A binder at this site had to cover exposed aromatic and aliphatic side chains without stranding the charged and polar groups among them away from water. The target was an NAD(P)-binding domain-containing protein from Blastocladiales, possibly a single domain of it, and the binder was an 82-residue minibinder. All structures and effects on binding were computed, not measured.

Target sequence: MTSCVVLGHTGAVGKALLRELMADARFAHVTVVGRREIDYQGPNKEKLRQQVVDFENLEASRSVFKGYQVAFCSLGTTRADAGSAEKFIRIDHDYVVNAAKLIEEENKVDDKSSNVHFLYVSAGGANANSSFLYPQTKGKIEQELCNMNFAHVSIMRPGLLEIEGKREGRTRMGECIALGVLPVFKWLSPTGISIPVGTVAKAMIAAATDTAKWHEADKVRIFDNKQLYAMAEFAAPA

Starting binder: QSPLFDEIYFHFIMIAAYLGPDGGGEFELVFIASDDDDENAELIEEVKDAVEAFNAENDDVEIYLYDVKRDDKYITVYFYLR

Backbone model:
């Protein structure tokens, strides 16, 4: 019986992830942490808890981050949506790292370790040494998470995300265009370029519930686009 | 080819997937500026080389670099795809 926290539940991967978690009996409690409450219309509402926080002042909400064995993080934005490079870094880097630090601190089992599996949706091409702002930011987030004292860190590096439904609160021409182009790329290299958001969500759940393999594996696992497809096949209970 | 070139080219492929079917659009790439002006000039030349290579290899779409803006932290390169 697992209690989990979800950061970024209103994004493309996060919506799919919440849907899968709410339907999965292995997760007894699902807490979503966001800027506003959502009107959840799915099954098993009784296991959902919603916590509203100010990401600019997470310290004020420190107690919200206690009581979880698994933390799923799909927070992120684009540079264009953020409106500036500085705001993009604040949202993509600072919100993630600051939340992760509080989760690590509030769930310590001793002075030097936390009993949490942290799963982060990064991006293909993440590289802390990149000259590009976006891959560099993602790569630095990965390094900082891996250096924290979590029991396990899983890094998901998906390629181009295939959109499953409308994004809440906006419609974007770019999202429609991407869906129109994806069939051609998928035909040429279906597991090398793109991935459905539902497949990423299933891969995250599979990684979070694969306890036996973690006893024999390193603290950190990184899943590229092909590995996410393969991992998603193990999402259902054995 | 350099790792920087490969990163730029990969971004062009992904952006073409997003914008191409609707006849294109504007986009930008943001780079971290170096304190060394020679490094920044080399970066801009790599971007131009990647544009030339992309356009040579992709008959259906064309990327046009139309502006470069810099402050003390970032270099922003503006393009449109058609």
């Amino acid at each position: 019986m697992t209690s989990c926290v979800v950061l970024g539940h209103t994004g493309a991967v996060g919506k799919a992830l919440l849907r899968e978690l709410m339907a999965d009996a292995r997760f007894a409690h699902v807490t979503v942490v966001g800027r506003r409450e959502i009107d959840y219309q799915g099954p098993n509402k009784e296991k959902l808890r919603q916590q509203v926080v100010d990401f600019e002042n997470l310290e004020a909400s420190r107690s919200v981050f206690k009581g979880y064995q698994v933390a799923f993080c799909s927070l992120g934005t684009t540079r264009a949506d953020a409106g500036s490079a500085e705001k993009f870094i604040r949202i993509d880097h600072d919100y993630v790292v600051n939340a992760a630090k509080l989760i690590e601190e509030e769930n310590k089992v001793d002075d030097k370790s936390s009993n949490v599996h942290f799963l982060y949706v990064s991006a293909g091409g993440a590289n802390a040494n990149s000259s590009f702002l976006y891959p560099q930011t993602k790569g630095k987030i990965e390094q900082e998470l891996c250096n924290m004292n979590f029991a396990h860190v899983s890094i998901m590096r998906p390629g181009l995300l295939e959109i499953e439904g409308k994004r809440e609160g906006r419609t974007r021409m770019g999202e429609c265009i991407a869906l129109g182009v994806l069939p051609v790329f998928k035909w040429l290299s279906p597991t090398g370029i793109s991935i459905p958001v539902g497949t990423v969500a299933k891969a995250m759940i599979a990684a979070a519930t694969d306890t036996a393999k973690w006893h024999e594996a390193d603290k950190v696992r990184i899943f590229d686009n092909k590995q996410l497809y393969a991992m998603a096949e193990f999402a259902a209970p054995a | 080819q350099s790792p920087l070139f490969d990163e730029i080219y990969f971004h062009f492929i992904m952006i073409a997937a997003y914008l191409g079917p609707d006849g294109g659009g504007e986009f930008e790439l943001v780079f971290i500026a170096s304190d060394d002006d020679d490094e920044n000039a080399e970066l801009i030349e790599e971007v131009k080389d990647a544009v030339e290579a992309f356009n040579a290899e992709n008959d259906d779409v064309e990327i046009y670099l139309y502006d470069v803006k810099r402050d003390d932290k970032y270099i922003t390169v503006y393009f449109y795809l058609r």

Each design was compared with the reference, the best binder up to that point. Edited positions always belong to the binder.

## Design 1

The edits were A to L at position 17 (helix 1) and Y to R at position 74 (strand 3). A17 had touched target F185, and Y74 had rested on target A85, I89 and L133. The pair was predicted to destabilize the complex, and no reliable pose emerged. Arginine may have suited that nonpolar patch poorly.

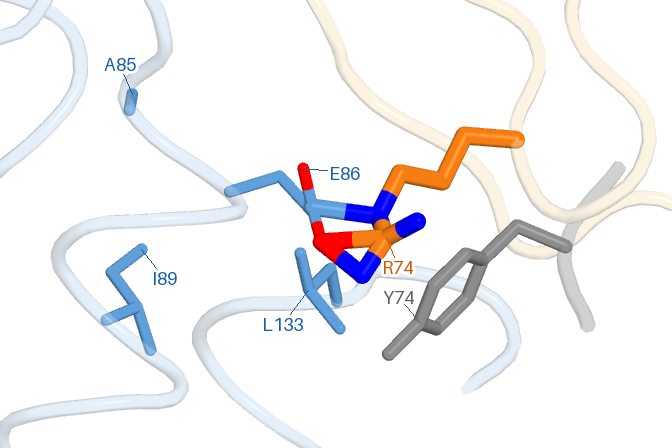
Y to R at position 74 near target A85, E86, I89 and L133, with the old side chain gray, the new one orange and target residues blue. In every panel, a dashed line is a polar contact in that particular model; some don't hold up in repeat predictions, and the text doesn't count them.

## Design 2

I to A at position 13 (helix 1) accompanied Y to S at position 74. I13 had packed against target F185, and Y74 against the same nonpolar patch. Predicted stability was essentially unchanged. In a different pose, A13 made no lasting contact and S74 grazed target R79 and A85, so neither large side chain appeared indispensable.

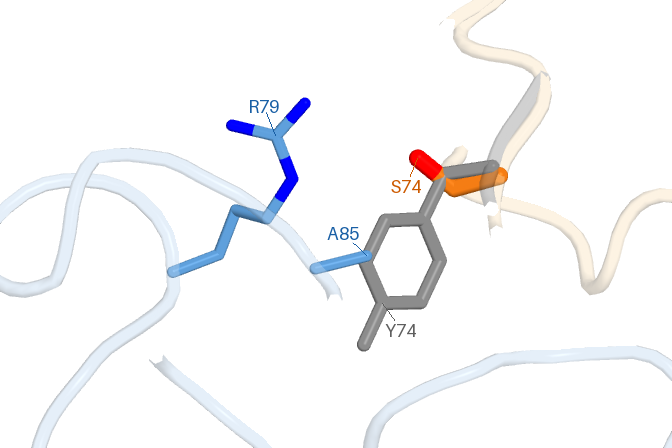
Y to S at position 74 near target R79 and A85, with the old binder overlaid on the new pose.

## Design 3

This design combined L to S at position 19 (helix 1) with D to I at position 22 (a loop). Neither original residue had touched the target consistently. The edits were predicted to destabilize the complex. No dependable pose was found, and the contacts offered no explanation.

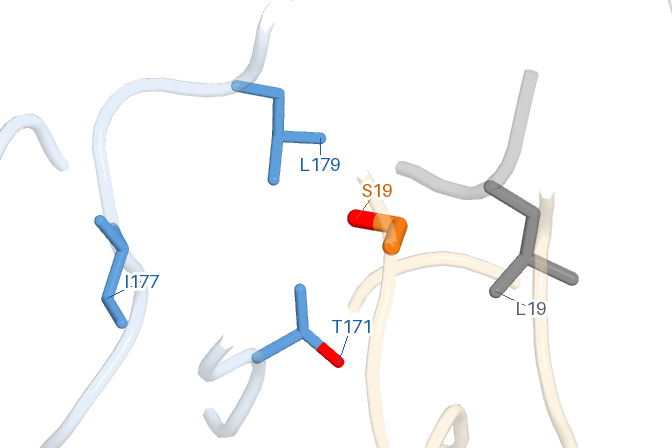
L to S at position 19 near target T171, I177 and L179.

## Design 4

The edits were P to N at position 21 (a loop) and V to R at position 30 (strand 1). P21 had touched target V181. V30 had packed against target R79 and L133, forming a backbone hydrogen bond with the latter. Destabilization was predicted, with no well-defined pose. An arginine beside target R79 may have been repelled, although losing the proline could also have mattered.

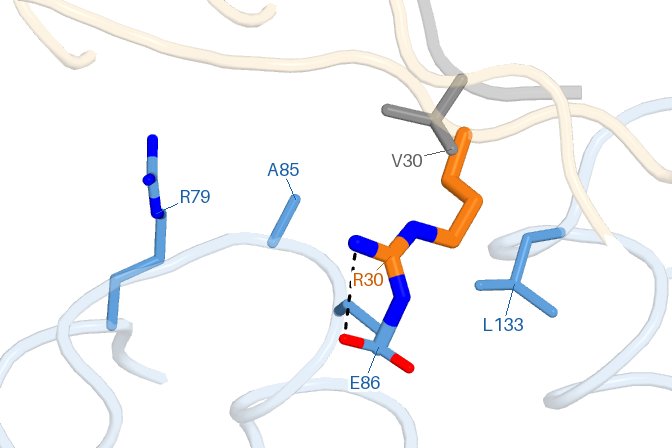
V to R at position 30 near target R79, A85, E86 and L133.

## Design 5

L to A at position 19 came with F to D at position 31 (strand 1). L19 had lacked steady contacts, while F31 had leaned on target F132. The pair was predicted to leave stability about the same. Neither new residue engaged the target, and the pose shifted, breaking the backbone hydrogen bonds of binder V30 and I32. New contacts, including binder E26 with target R79 and binder F27 with target F132, may have compensated.

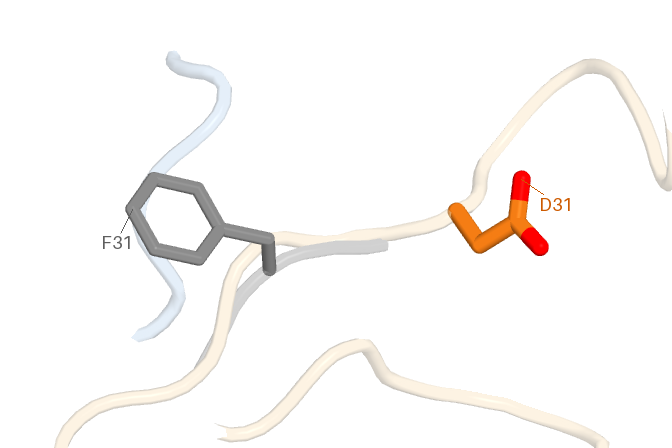
F to D at position 31, with the old binder overlaid on the new pose and no target residue close enough to draw.

## Design 6

A to L at position 17 recurred, now with E to R at position 42 (helix 2). A17 had touched target F185, and E42 had no regular partner. The edits were predicted to stabilize the complex, and this design became the reference. In a shifted pose, L17 packed against target M173, C176 and L182, while R42 stayed clear. Greater nonpolar burial was a plausible cause, though neither edit was tested alone. The result also pointed to R74 as the likelier liability in design 1.

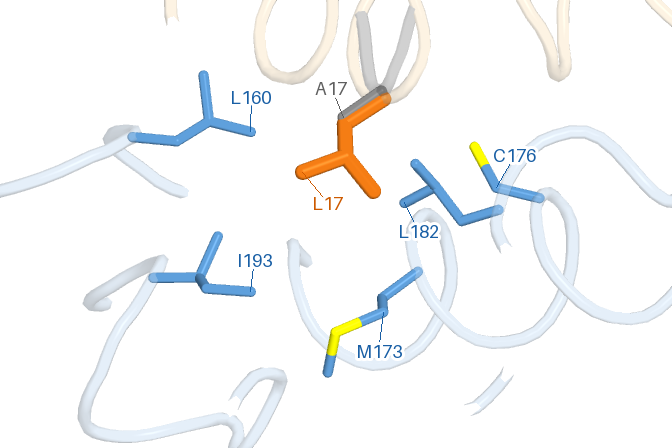
A to L at position 17 near target L160, M173, C176, L182 and I193, with the old binder overlaid on the new pose.

## Design 7

I to Q at position 32 (strand 1) was paired with N to L at position 58 (a loop). I32 had formed a backbone hydrogen bond with target S131 and packed against target L133 and Q136. N58 had brushed target V181, L182 and P183. The complex was predicted to be destabilized, and its pose was uncertain. Glutamine may have supported the strand pairing less well than β-branched isoleucine.

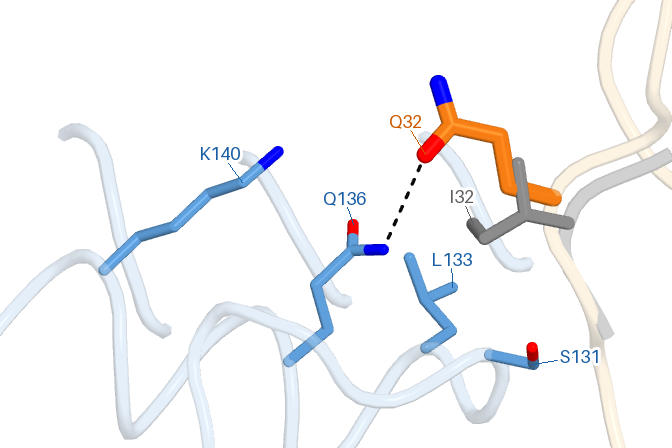
I to Q at position 32 near target S131, L133, Q136 and K140.

## Design 8

The edits were L to Q at position 17 and D to T at position 60 (a loop). L17 had lain against target M173, C176 and L182, and D60 had skimmed target L179 and G180. Together they were predicted to destabilize the complex. No convincing pose remained, perhaps because an amide was costly to bury among nonpolar residues.

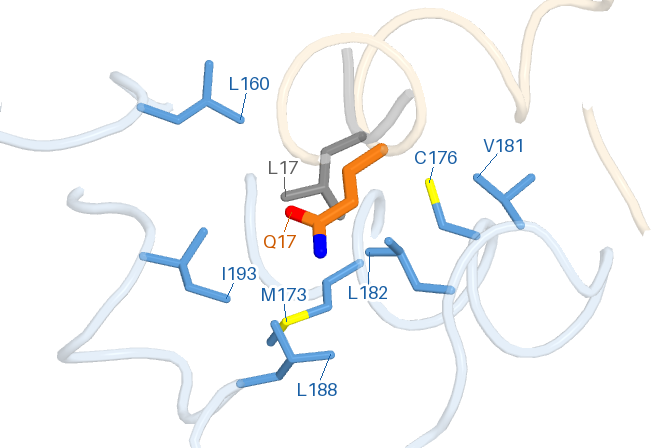
L to Q at position 17 near target L160, M173, C176 and L182, with the variant overlaid on the earlier pose.

## Design 9

L to R at position 17 was combined with L to T at position 43 (helix 2). L17 had occupied the same nonpolar patch, and L43 had only grazed target S131. The prediction was a less stable complex, without a trustworthy pose. Like design 8, this suggested that the patch disfavored polar side chains, although both designs carried a second edit.

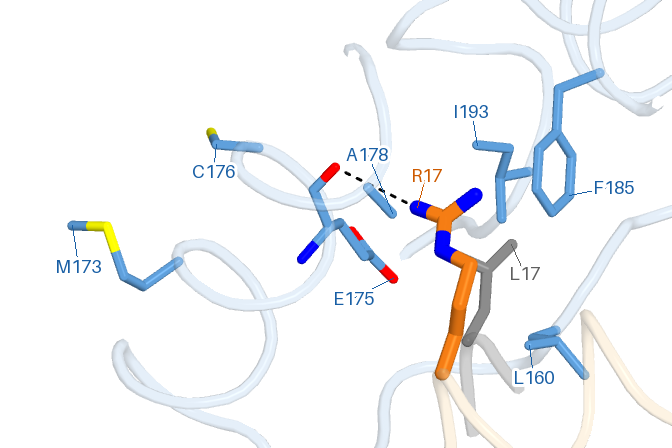
L to R at position 17 near target L160, M173, C176 and F185.

## Design 10

Y to E at position 18 (helix 1) accompanied F to L at position 31. Y18 had made a hydrogen bond to target R172 involving the backbone, and F31 had packed against target S131 and F132. Stabilization was predicted, and both edits entered the reference. L31 kept the contact with F132, while E18 only brushed target L160. The contacts did not explain the gain, though glutamate may have suited the nearby basic residues.

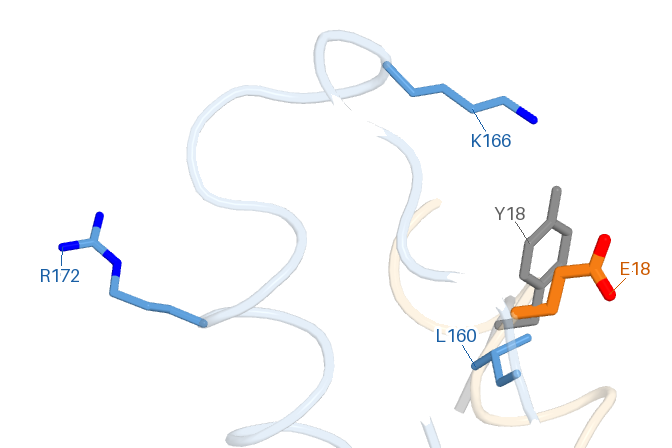
Y to E at position 18 near target L160, K166 and R172.

## Design 11

The edits, both in helix 1, were E to Q at position 7 and L to I at position 17. E7 had hydrogen-bonded to target S130 and touched target F132. In this reference, L17 had contacted target I177 and L182. No appreciable change in stability was predicted. Q7 kept only the F132 contact, and I17 met target R172, M173 and L182, suggesting that another aliphatic residue could serve there.

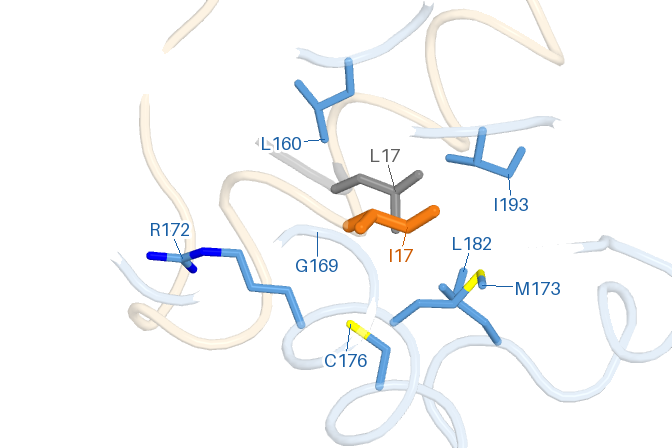
L to I at position 17 near target L160, R172, M173 and L182.

## Design 12

L to N at position 31 came with F to P at position 54 (helix 2). L31 had packed against target F132, and F54 had no persistent target contact. These edits were predicted to destabilize the complex. Both new residues made only glancing contacts, and the pose shifted, breaking the backbone hydrogen bonds of binder V30 and I32. Since design 5 had tolerated similar losses with aspartate at position 31, a helix-disrupting proline was the likelier cause.

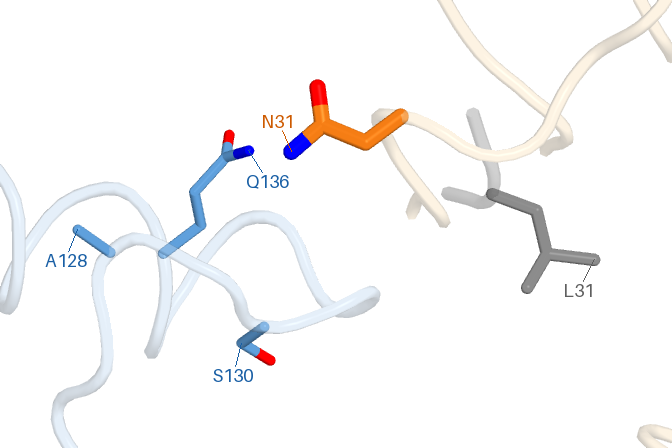
L to N at position 31 near target A128, S130 and Q136, with the old binder overlaid on the new pose.

## Design 13

This design joined I to Y at position 13 with D to Q at position 22. I13 had packed against target L182 and F185, and D22 had by now formed a salt bridge with target R167. The outcome was a predicted destabilization. Y13 reached target F185 and L188, but Q22 had no steady partner. Losing the charge pair may have outweighed the new packing.

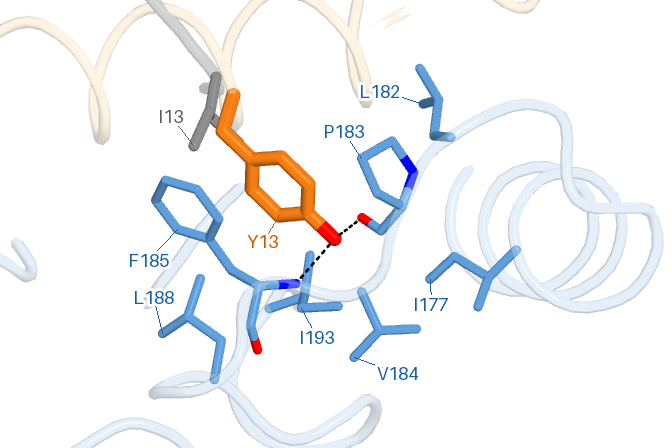
I to Y at position 13 near target L182, F185 and L188.

## Design 14

The edits were L to V at position 29 (strand 1) and E to D at position 57 (helix 2). L29 had contacted target F132, and E57 had grazed target P183. The pair was predicted to stabilize the complex and was carried forward. V29 retained the F132 contact, and D57 remained peripheral. Binder E7 gained a hydrogen bond to target N127 and binder L43 packed against target S131, although binder M14 and L31 lost some packing. Valine's preference for strands may have helped.

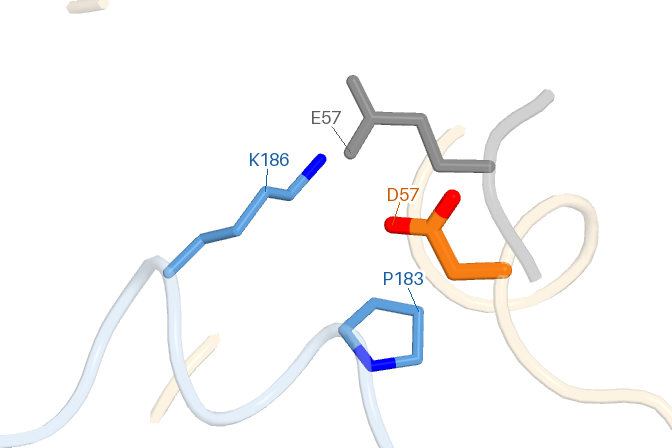
E to D at position 57 near target P183 and K186.

## Design 15

H to Q at position 11 and I to T at position 13 both lay in helix 1. H11 had packed against target F132, whereas I13 had no lasting contact in this reference. The pair was predicted to destabilize the complex strongly. Q11 still touched F132 and T13 met target F185, but binder L4, E7 and L17 lost contacts with target S131, N127 and L160, respectively. Removing the histidine ring or weakening the helix with threonine may have unsettled the interface.

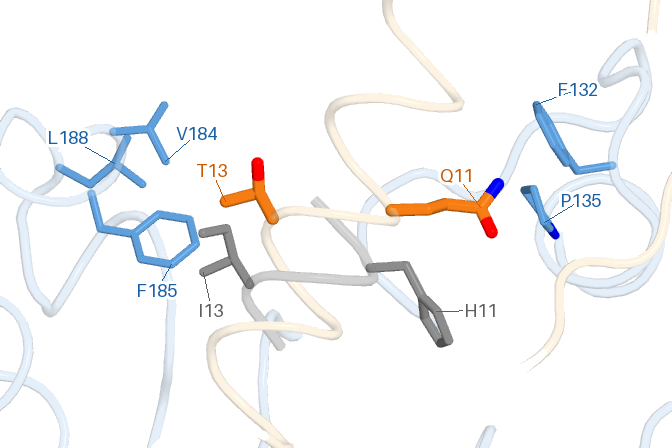
I to T at position 13 and H to Q at position 11 near target F132, P135, V184, F185 and L188.

## Final design and preferences of the site

Design 14 was the best overall, carrying L17, E18, V29, L31, R42 and D57. Its modelled interface was well defined, and its complex was predicted to be far more stable than the starting one.

Final binder: QSPLFDEIYFHFIMIALELGPDGGGEFEVVLIASDDDDENARLIEEVKDAVEAFNADNDDVEIYLYDVKRDDKYITVYFYLR

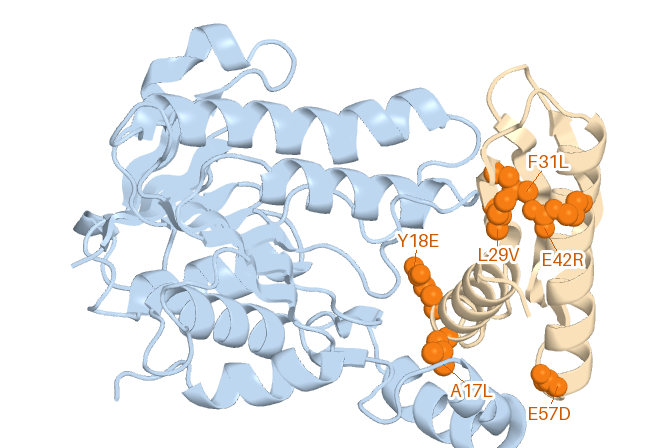
The final complex, with the target pale blue, the binder pale orange and side chains that differ from the start as orange spheres.

The predictions favored surrounding target F132 with binder L4, I8, H11 and V29, while β-branched binder V30 and I32 paired through their backbones with target L133 and S131. They favored leucine or isoleucine at binder position 17, where the final leucine met target L160, M173 and I177. Acidic residues supplied the polar contacts of the final model, with binder E7 hydrogen-bonded to target N127 and S130 and binder E18 in a salt bridge with target R79.

Because edits came in pairs, individual penalties remained inferences. The predictions argued against polar side chains at binder positions 17 and 32, arginine at 30 or 74, proline in helix 2, loss of the aspartate at 22, and especially glutamine at 11 combined with threonine at 13.